A glutamate on a helix, one turn from a lysine and an arginine, marked this site on a polymerase beta nucleotidyltransferase domain-containing protein from a Candidatus Lokiarchaeota archaeon. The binder was a nanobody. All structures and binding effects described here came from computation, not measurement.

Target sequence: MENYDSVNSIRNYSRYWKEKIEKRKQNLQKRRKFLENLANKCSILLKKKYKIKKVYLIGSLVREYKIHETSDIDLVVIGLPDEDYFSALKELYQLLPNGVDIDLITEETASESMKIMIKKNGVLI

Starting nanobody, numbered sequentially along the chain: DVQLVESGGGLVQPGGSLRLSCAASGRTLSDSAVGWFRQAPGKEREFVVAIRGNFIIQDAVSLEGRFTISRDNAKNTVYLQINSLRPEDTAVYYCASSSEYLPLPFRDEDDYDYWGQGTLVTVSS

Predicted structure:
């Protein structure tokens, strides 16, 4: 009895799924790179226009591995006055393409668990 | 073959400054992640700062902004400017680079494939 057709079908199925998994990995890496560049542009705007001294990137972009995304860009800013928060957030959304979500967190509103995450996983940009 | 050569170490007094250089051959550093690490006597090697493109990754909490990384693409060289030197900054400083794109935060020494031999910085006590 020949299992040639069964073996070829299994090989083709396995190769198909390997290629599909690799393509998905490449697409996720491209999106991460795209979001990193946007985060950099956001940081530049905040530092130049709002005189922010420090900007930390946190969340999914600064983790080694993520299967899904909750927020696209998560920034913690040091030195943004409360009266400027809405104006800064509005300008950041004007900078971002449609479909990109941002969370802007001030030092004053950061929880203790958030402050720990900044020290462990935060990236100063 | 990729080679990274650090230079600029030496003996300095507290409050002084040094500029360390990391010259690369065998590959262009312009889009690579380049990191500085240091190892004090009797301690584990630790992350100091890194650059990839315009992204600068610092541990600003522990280093208080005294360490500045920059890149000169024409010379294929990355610099580490160390200001307000303290005795606890005494260490061998290593330059490292990765052969592949590194997603953030590339603070882990295991992310880096190529390492220089190090340059000794001694701050008198």
């Amino acid at each position: 009895m020949e299992n040639y057709d069964s073996v070829n079908s299994i090989r083709n199925y396995s190769r198909y799924w390997k290629e599909k998994i690799e393509k998905r990995k490449q697409n996720l890496q491209k999106r991460r790179k795209f979001l990193e560049n946007l985060a950099n542009k956001c940081s530049i705007l905040l530092k130049k226009k709002y005189k922010i001294k420090k900007v930390y990137l946190i969340g999914s972009l600064v983790r080694e591995y993520k299967i899904h995304e909750t927020s696209d860009i998560d920034l913690v800013v040091i030195g943004l006055p409360d009266e400027d928060y809405f104006s800064a957030l509005k300008e950041l959304y004007q900078l971002l393409p449609n479909g990109v979500d941002i969370d802007l967190i001030t030092e004053e509103t950061a929880s203790e668990s958030m402050k720990i995450m900044i020290k462990k996983n935060g990236v100063l940009i | 073959d990729v080679q990274l050569v650090e230079s600029g170490g030496g003996l300095v007094q507290p409050g002084g400054s040094l500029r360390l250089s990391c010259a690369a051959s065998g590959r262009t550093l312009s889009d690579s992640a380049v990191g500085w690490f240091r190892q004090a006597p009797g301690k584990e090697r630790e992350f100091v700062v890194a650059i990839r493109g315009n992204f600068i990754i610092q541990d600003a909490v522990s280093l208080e902004g005294r360490f500045t990384i920059s890149r000169d693409n024409a010379k294929n060289t990355v610099y580490l400017q160390i200001n307000s030197l303290r005795p606890e900054d005494t260490a061998v400083y290593y330059c490292a680079s990765s052969s592949e794109y590194l997603p953030l935060p590339f603070r882990d020494e295991d992310d880096y494939d190529y390492w220089g031999q190090g340059t000794l910085v001694t701050v008198s006590s």

That glutamate, the target's Glu36, initially formed a salt bridge with the binder's Arg52 in CDR2 and a hydrogen bond with Tyr101 in CDR3. Other CDR2 residues lay against the target's terminal stretch, Val123 to Ile125. Each trial was compared with the best design so far, called the template.

Engineered into the starting template in trial 1, the CDR3 substitution Y101L was predicted to loosen binding. Tyr101 had rested against the target's Gln29 and Lys33 while hydrogen-bonding to Glu36. Leucine, lacking both ring and hydroxyl, probably could not fill that dual role, and no reliable pose emerged.

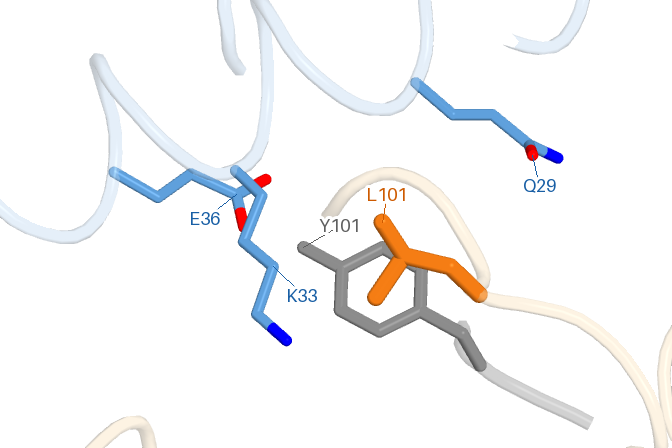
Y101L is shown near the target's Gln29, Lys33 and Glu36, with the old side chain gray, the new one orange and target residues blue. Dashes in these pictures mark polar contacts in a single prediction; the discussion ignores those that don't recur across predictions.

With R52E in CDR2 and P103R in CDR3, the binder's modelled hold loosened greatly in trial 2. Arg52 had paired with the target's Glu36, while Pro103 only grazed Arg32 and Glu36. The variant could not be placed confidently. Repulsion between glutamates was a plausible cause, but the substitutions were not separated.

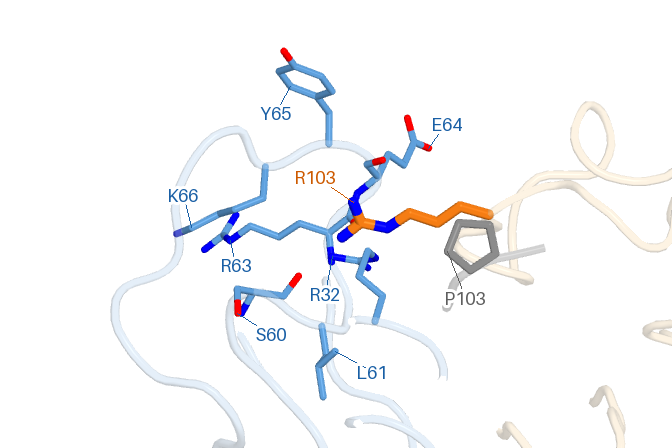
P103R, laid onto the earlier pose, is shown near target residues including Arg32, Arg63 and Glu64.

Trial 3 made the CDR2 mutant G53N, and predicted binding was enhanced. Neither residue touched the target steadily. Elsewhere, the binder's Asn54 settled against the target's Asn40, Phe55 against Leu57, and Glu100 formed a salt bridge with Lys25. Replacing flexible glycine may have steadied the loop. This variant became the template.

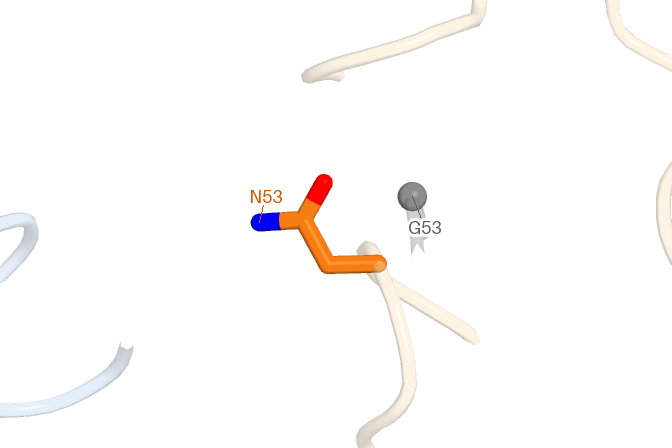
G53N is shown, with no target residue close enough to draw.

The variant in trial 4, carrying L29S and S32Y in CDR1, was predicted to bind more avidly than the template. Neither position made lasting contact before or after, but the pose shifted. The binder's Asn54 left the target's Asn40, and Phe55 moved from Leu57 to Asn40. Ile56 met Glu36, and Ile57 gained a backbone hydrogen bond with the target's Leu124. The benefit appeared indirect and could not be assigned to either substitution. Both were carried forward.

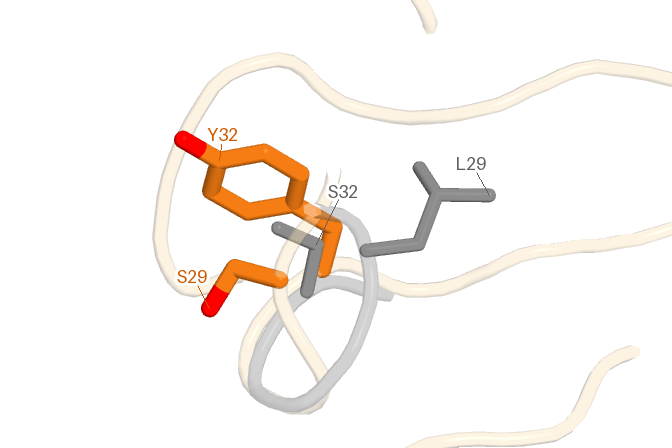
L29S and S32Y are shown, with no target residue close enough to draw.

Introduced together into CDR3 in trial 5, Y101H and R107E sharply weakened predicted binding. Tyr101 had contacted the target's Gln29, Lys33 and Glu36, and Arg107 had hydrogen-bonded to the backbone of Lys120 and Asn121. Histidine has a shorter reach than tyrosine, and glutamate cannot donate hydrogen bonds to backbone carbonyls. Either might have explained the lack of a dependable pose.

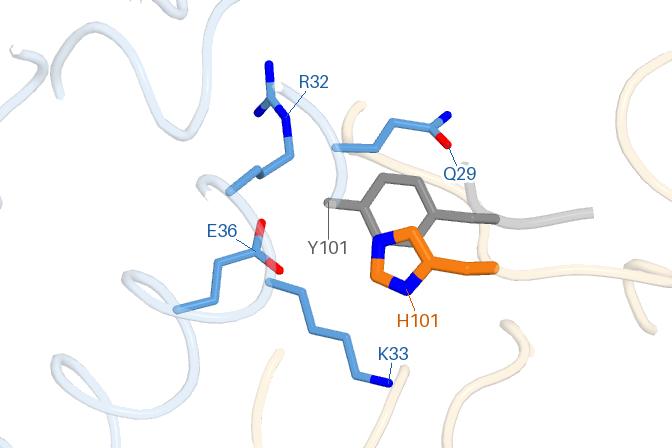
Y101H is shown near the target's Gln29, Arg32, Lys33 and Glu36.

With N53Y in CDR2, the computed hold slackened greatly in trial 6. Asn53 had only brushed the target's Glu36, whereas tyrosine hydrogen-bonded to it and leaned on Lys33. CDR3 also gained contacts with Val62 and Arg63. However, the binder's Ile57, Gln58 and Asp59 lost their hydrogen bonds to the backbone of Leu124, Asn121 and Gly122, respectively. The bulky ring seemingly bought local contacts at the expense of more valuable ones. The template kept Asn53.

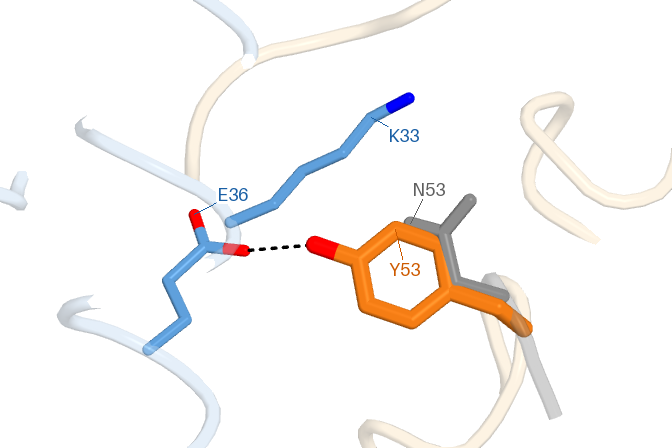
N53Y is shown near the target's Lys33 and Glu36, with the old binder laid onto the new pose.

Trial 7 combined D31E in CDR1 with F55P in CDR2, and predicted binding was greatly diminished. Glu31 preserved Asp31's salt bridge with the target's Lys33. Phe55 had covered Glu36, Asn40 and Ile125, but proline sat against Lys33, Glu36 and Asn37. The pose moved, and the binder's Ile57 and Gln58 lost their hydrogen bonds to the target backbone. Proline's small, rigid ring was the likelier culprit, though it was never tried alone.

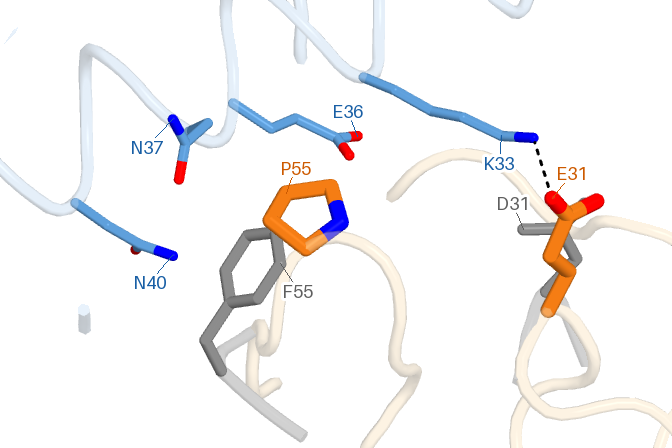
F55P and D31E are shown near the target's Lys33, Glu36, Asn37 and Asn40, with the old binder laid onto the new pose.

The CDR3 variant P105K, in trial 8, was expected to bind less avidly than the template. Pro105 had lightly touched the target's Val62 and Glu64, and lysine lay against Glu64 without forming a salt bridge. The pose shifted toward new CDR2 contacts with Val123 and Leu124, while the binder's Asp31, Phe55 and Ile56 lost contacts with Lys33, Asn40 and Glu36, respectively.

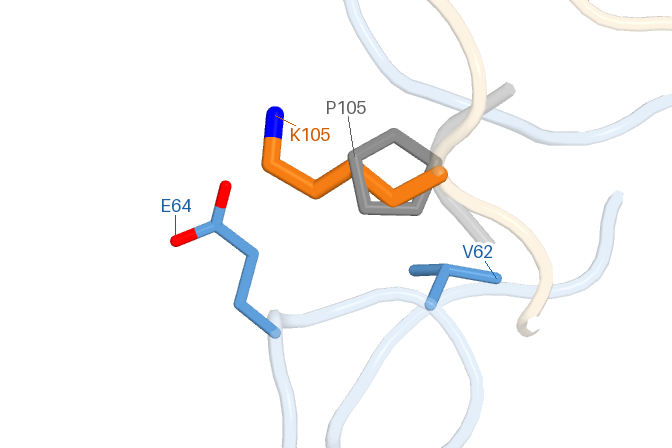
P105K is shown near the target's Val62 and Glu64.

Placed at the same position in trial 9, P105Q loosened predicted binding severely. Proline's light contacts gave way to a complex with no trustworthy pose. Since both charged and neutral replacements fared worse, proline probably mattered by restraining the shape of CDR3.

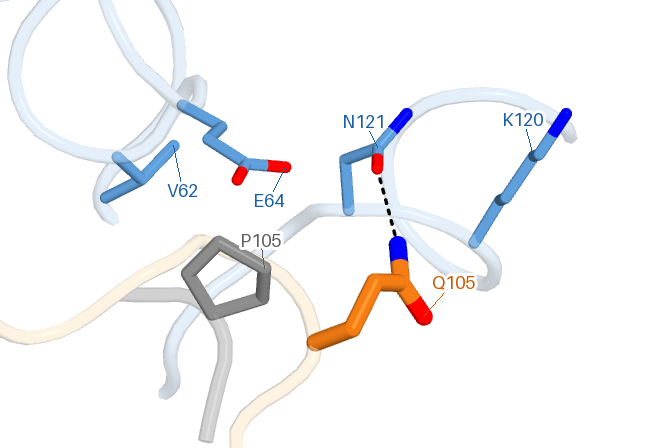
P105Q is shown near the target's Val62, Glu64, Lys120 and Asn121.

When D31V in CDR1 accompanied D59Y in CDR2, the modelled hold weakened greatly in trial 10. Asp31 had paired with the target's Lys33, and Asp59 had made a backbone hydrogen bond with Gly122. The variant found no convincing pose. Valine removed the complementary charge and tyrosine added bulk, but their separate costs remained unknown.

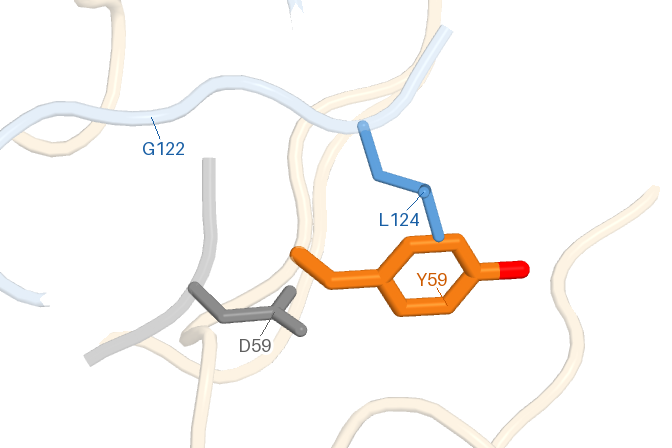
D59Y is shown near the target's Gly122 and Leu124.

Trial 11 made the CDR2 mutant R52K, and computed binding fell steeply. Lysine retained the salt bridge with the target's Glu36, yet its neighbours rearranged. The backbone bond to Leu124 passed from the binder's Ile57 to Ile56, and Gln58 lost its bond to Asn121. Charge alone was apparently insufficient: arginine's longer reach and flat guanidinium group may have kept the loop aligned.

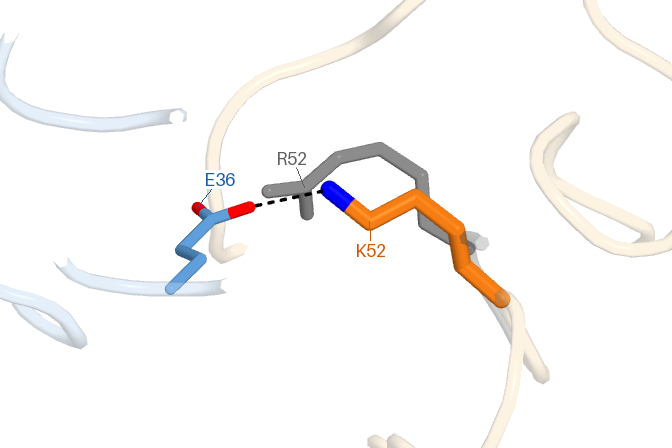
R52K is shown near the target's Glu36.

The CDR3 variant R107S, in trial 12, was predicted to bind less tightly than the template. Arginine had reached the backbone of the target's Lys120 and Asn121, whereas short serine merely skimmed Glu64. The binder's Asp59 also lost its bond to Gly122. New CDR3 contacts with the target's Arg63, including a salt bridge from Asp111, evidently did not compensate.

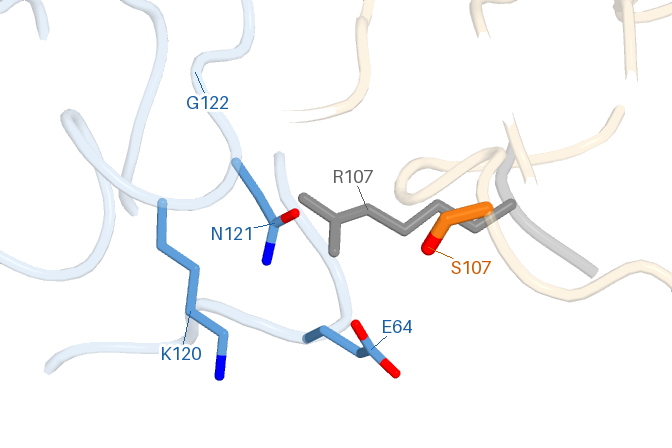
R107S is shown near the target's Glu64, Lys120, Asn121 and Gly122.

Built into CDR2 in trial 13, D59L tightened predicted binding. The hydrogen bond with the target's Gly122 survived, as it needed only backbone atoms, and the binder's Pro103 gained contact with Arg63. Leucine may have suited the neighbourhood of the target's Leu124 better than a charged group, but the contacts did not establish this. The substitution joined the template.

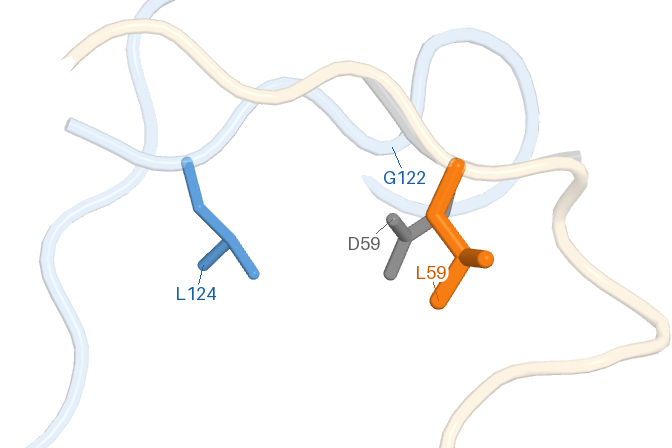
D59L is shown near the target's Gly122 and Leu124.

With I57S in CDR2 and D108E in CDR3, the predicted hold loosened greatly in trial 14. Ser57 kept the backbone bond to the target's Leu124, and neither residue at binder position 108 made steady contact. The binder's Ile56 gained the target's Ile125, while Pro103 lost Arg63. These modest changes did not explain so large a decline.

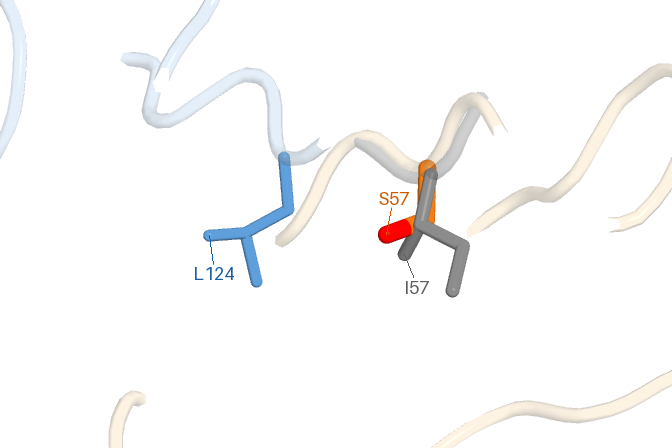
I57S is shown near the target's Leu124.

Trial 15 made the CDR2 mutant Q58N, and modelled binding was greatly diminished. Asparagine still lay against the target's Val123 but, one methylene shorter, no longer bonded to the backbone of Asn121. The binder's Ile57 also lost its bond to Leu124, and Phe55 left Glu36 and Ile125, despite gains in CDR3. Glutamine's reach probably helped secure the whole segment.

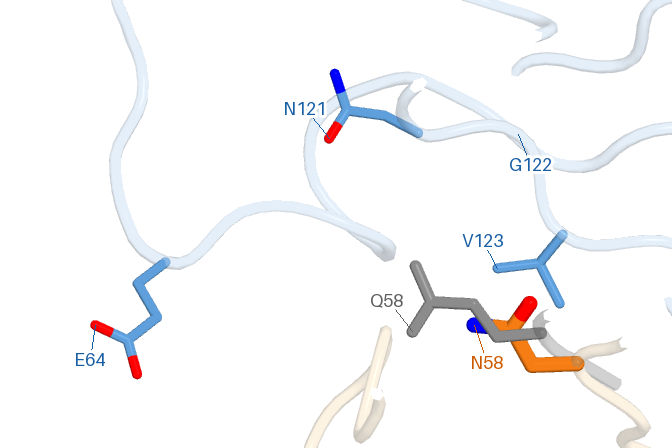
Q58N is shown near the target's Glu64, Asn121, Gly122 and Val123.

The best design overall came from trial 13 and carried L29S, S32Y, G53N and D59L. It had a confidently modelled interface and was predicted to bind far better than the starting nanobody.

Final sequence: DVQLVESGGGLVQPGGSLRLSCAASGRTSSDYAVGWFRQAPGKEREFVVAIRNNFIIQLAVSLEGRFTISRDNAKNTVYLQINSLRPEDTAVYYCASSSEYLPLPFRDEDDYDYWGQGTLVTVSS

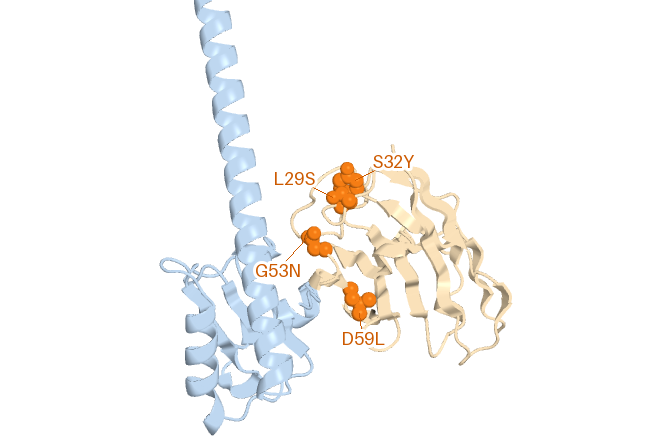
The whole final complex is shown with the target pale blue, the binder pale orange and side chains that differ from the start as orange spheres.

On the target's helix, the predictions favored arginine at binder position 52 and tyrosine at 101 to engage Glu36, with acidic Asp31 facing Lys33 and aromatic Phe55 covering Asn40 and Ile125. Along the target's terminal stretch, they favored backbone pairing from the binder's Ile57 and Leu59, and side chains long enough to donate hydrogen bonds to the target backbone, Gln58 and Arg107. In support, the binder's Leu104 rested on Val62 and Val123, and its framework Glu64 engaged Lys54 and Tyr56. The predictions also favored modestly sized asparagine at binder position 53 and proline at 105. They disfavored a bulky ring at 53, shorter side chains at 52, 58, 101 or 107, and new contacts gained at the cost of the backbone bonds along the target's Asn121 to Leu124.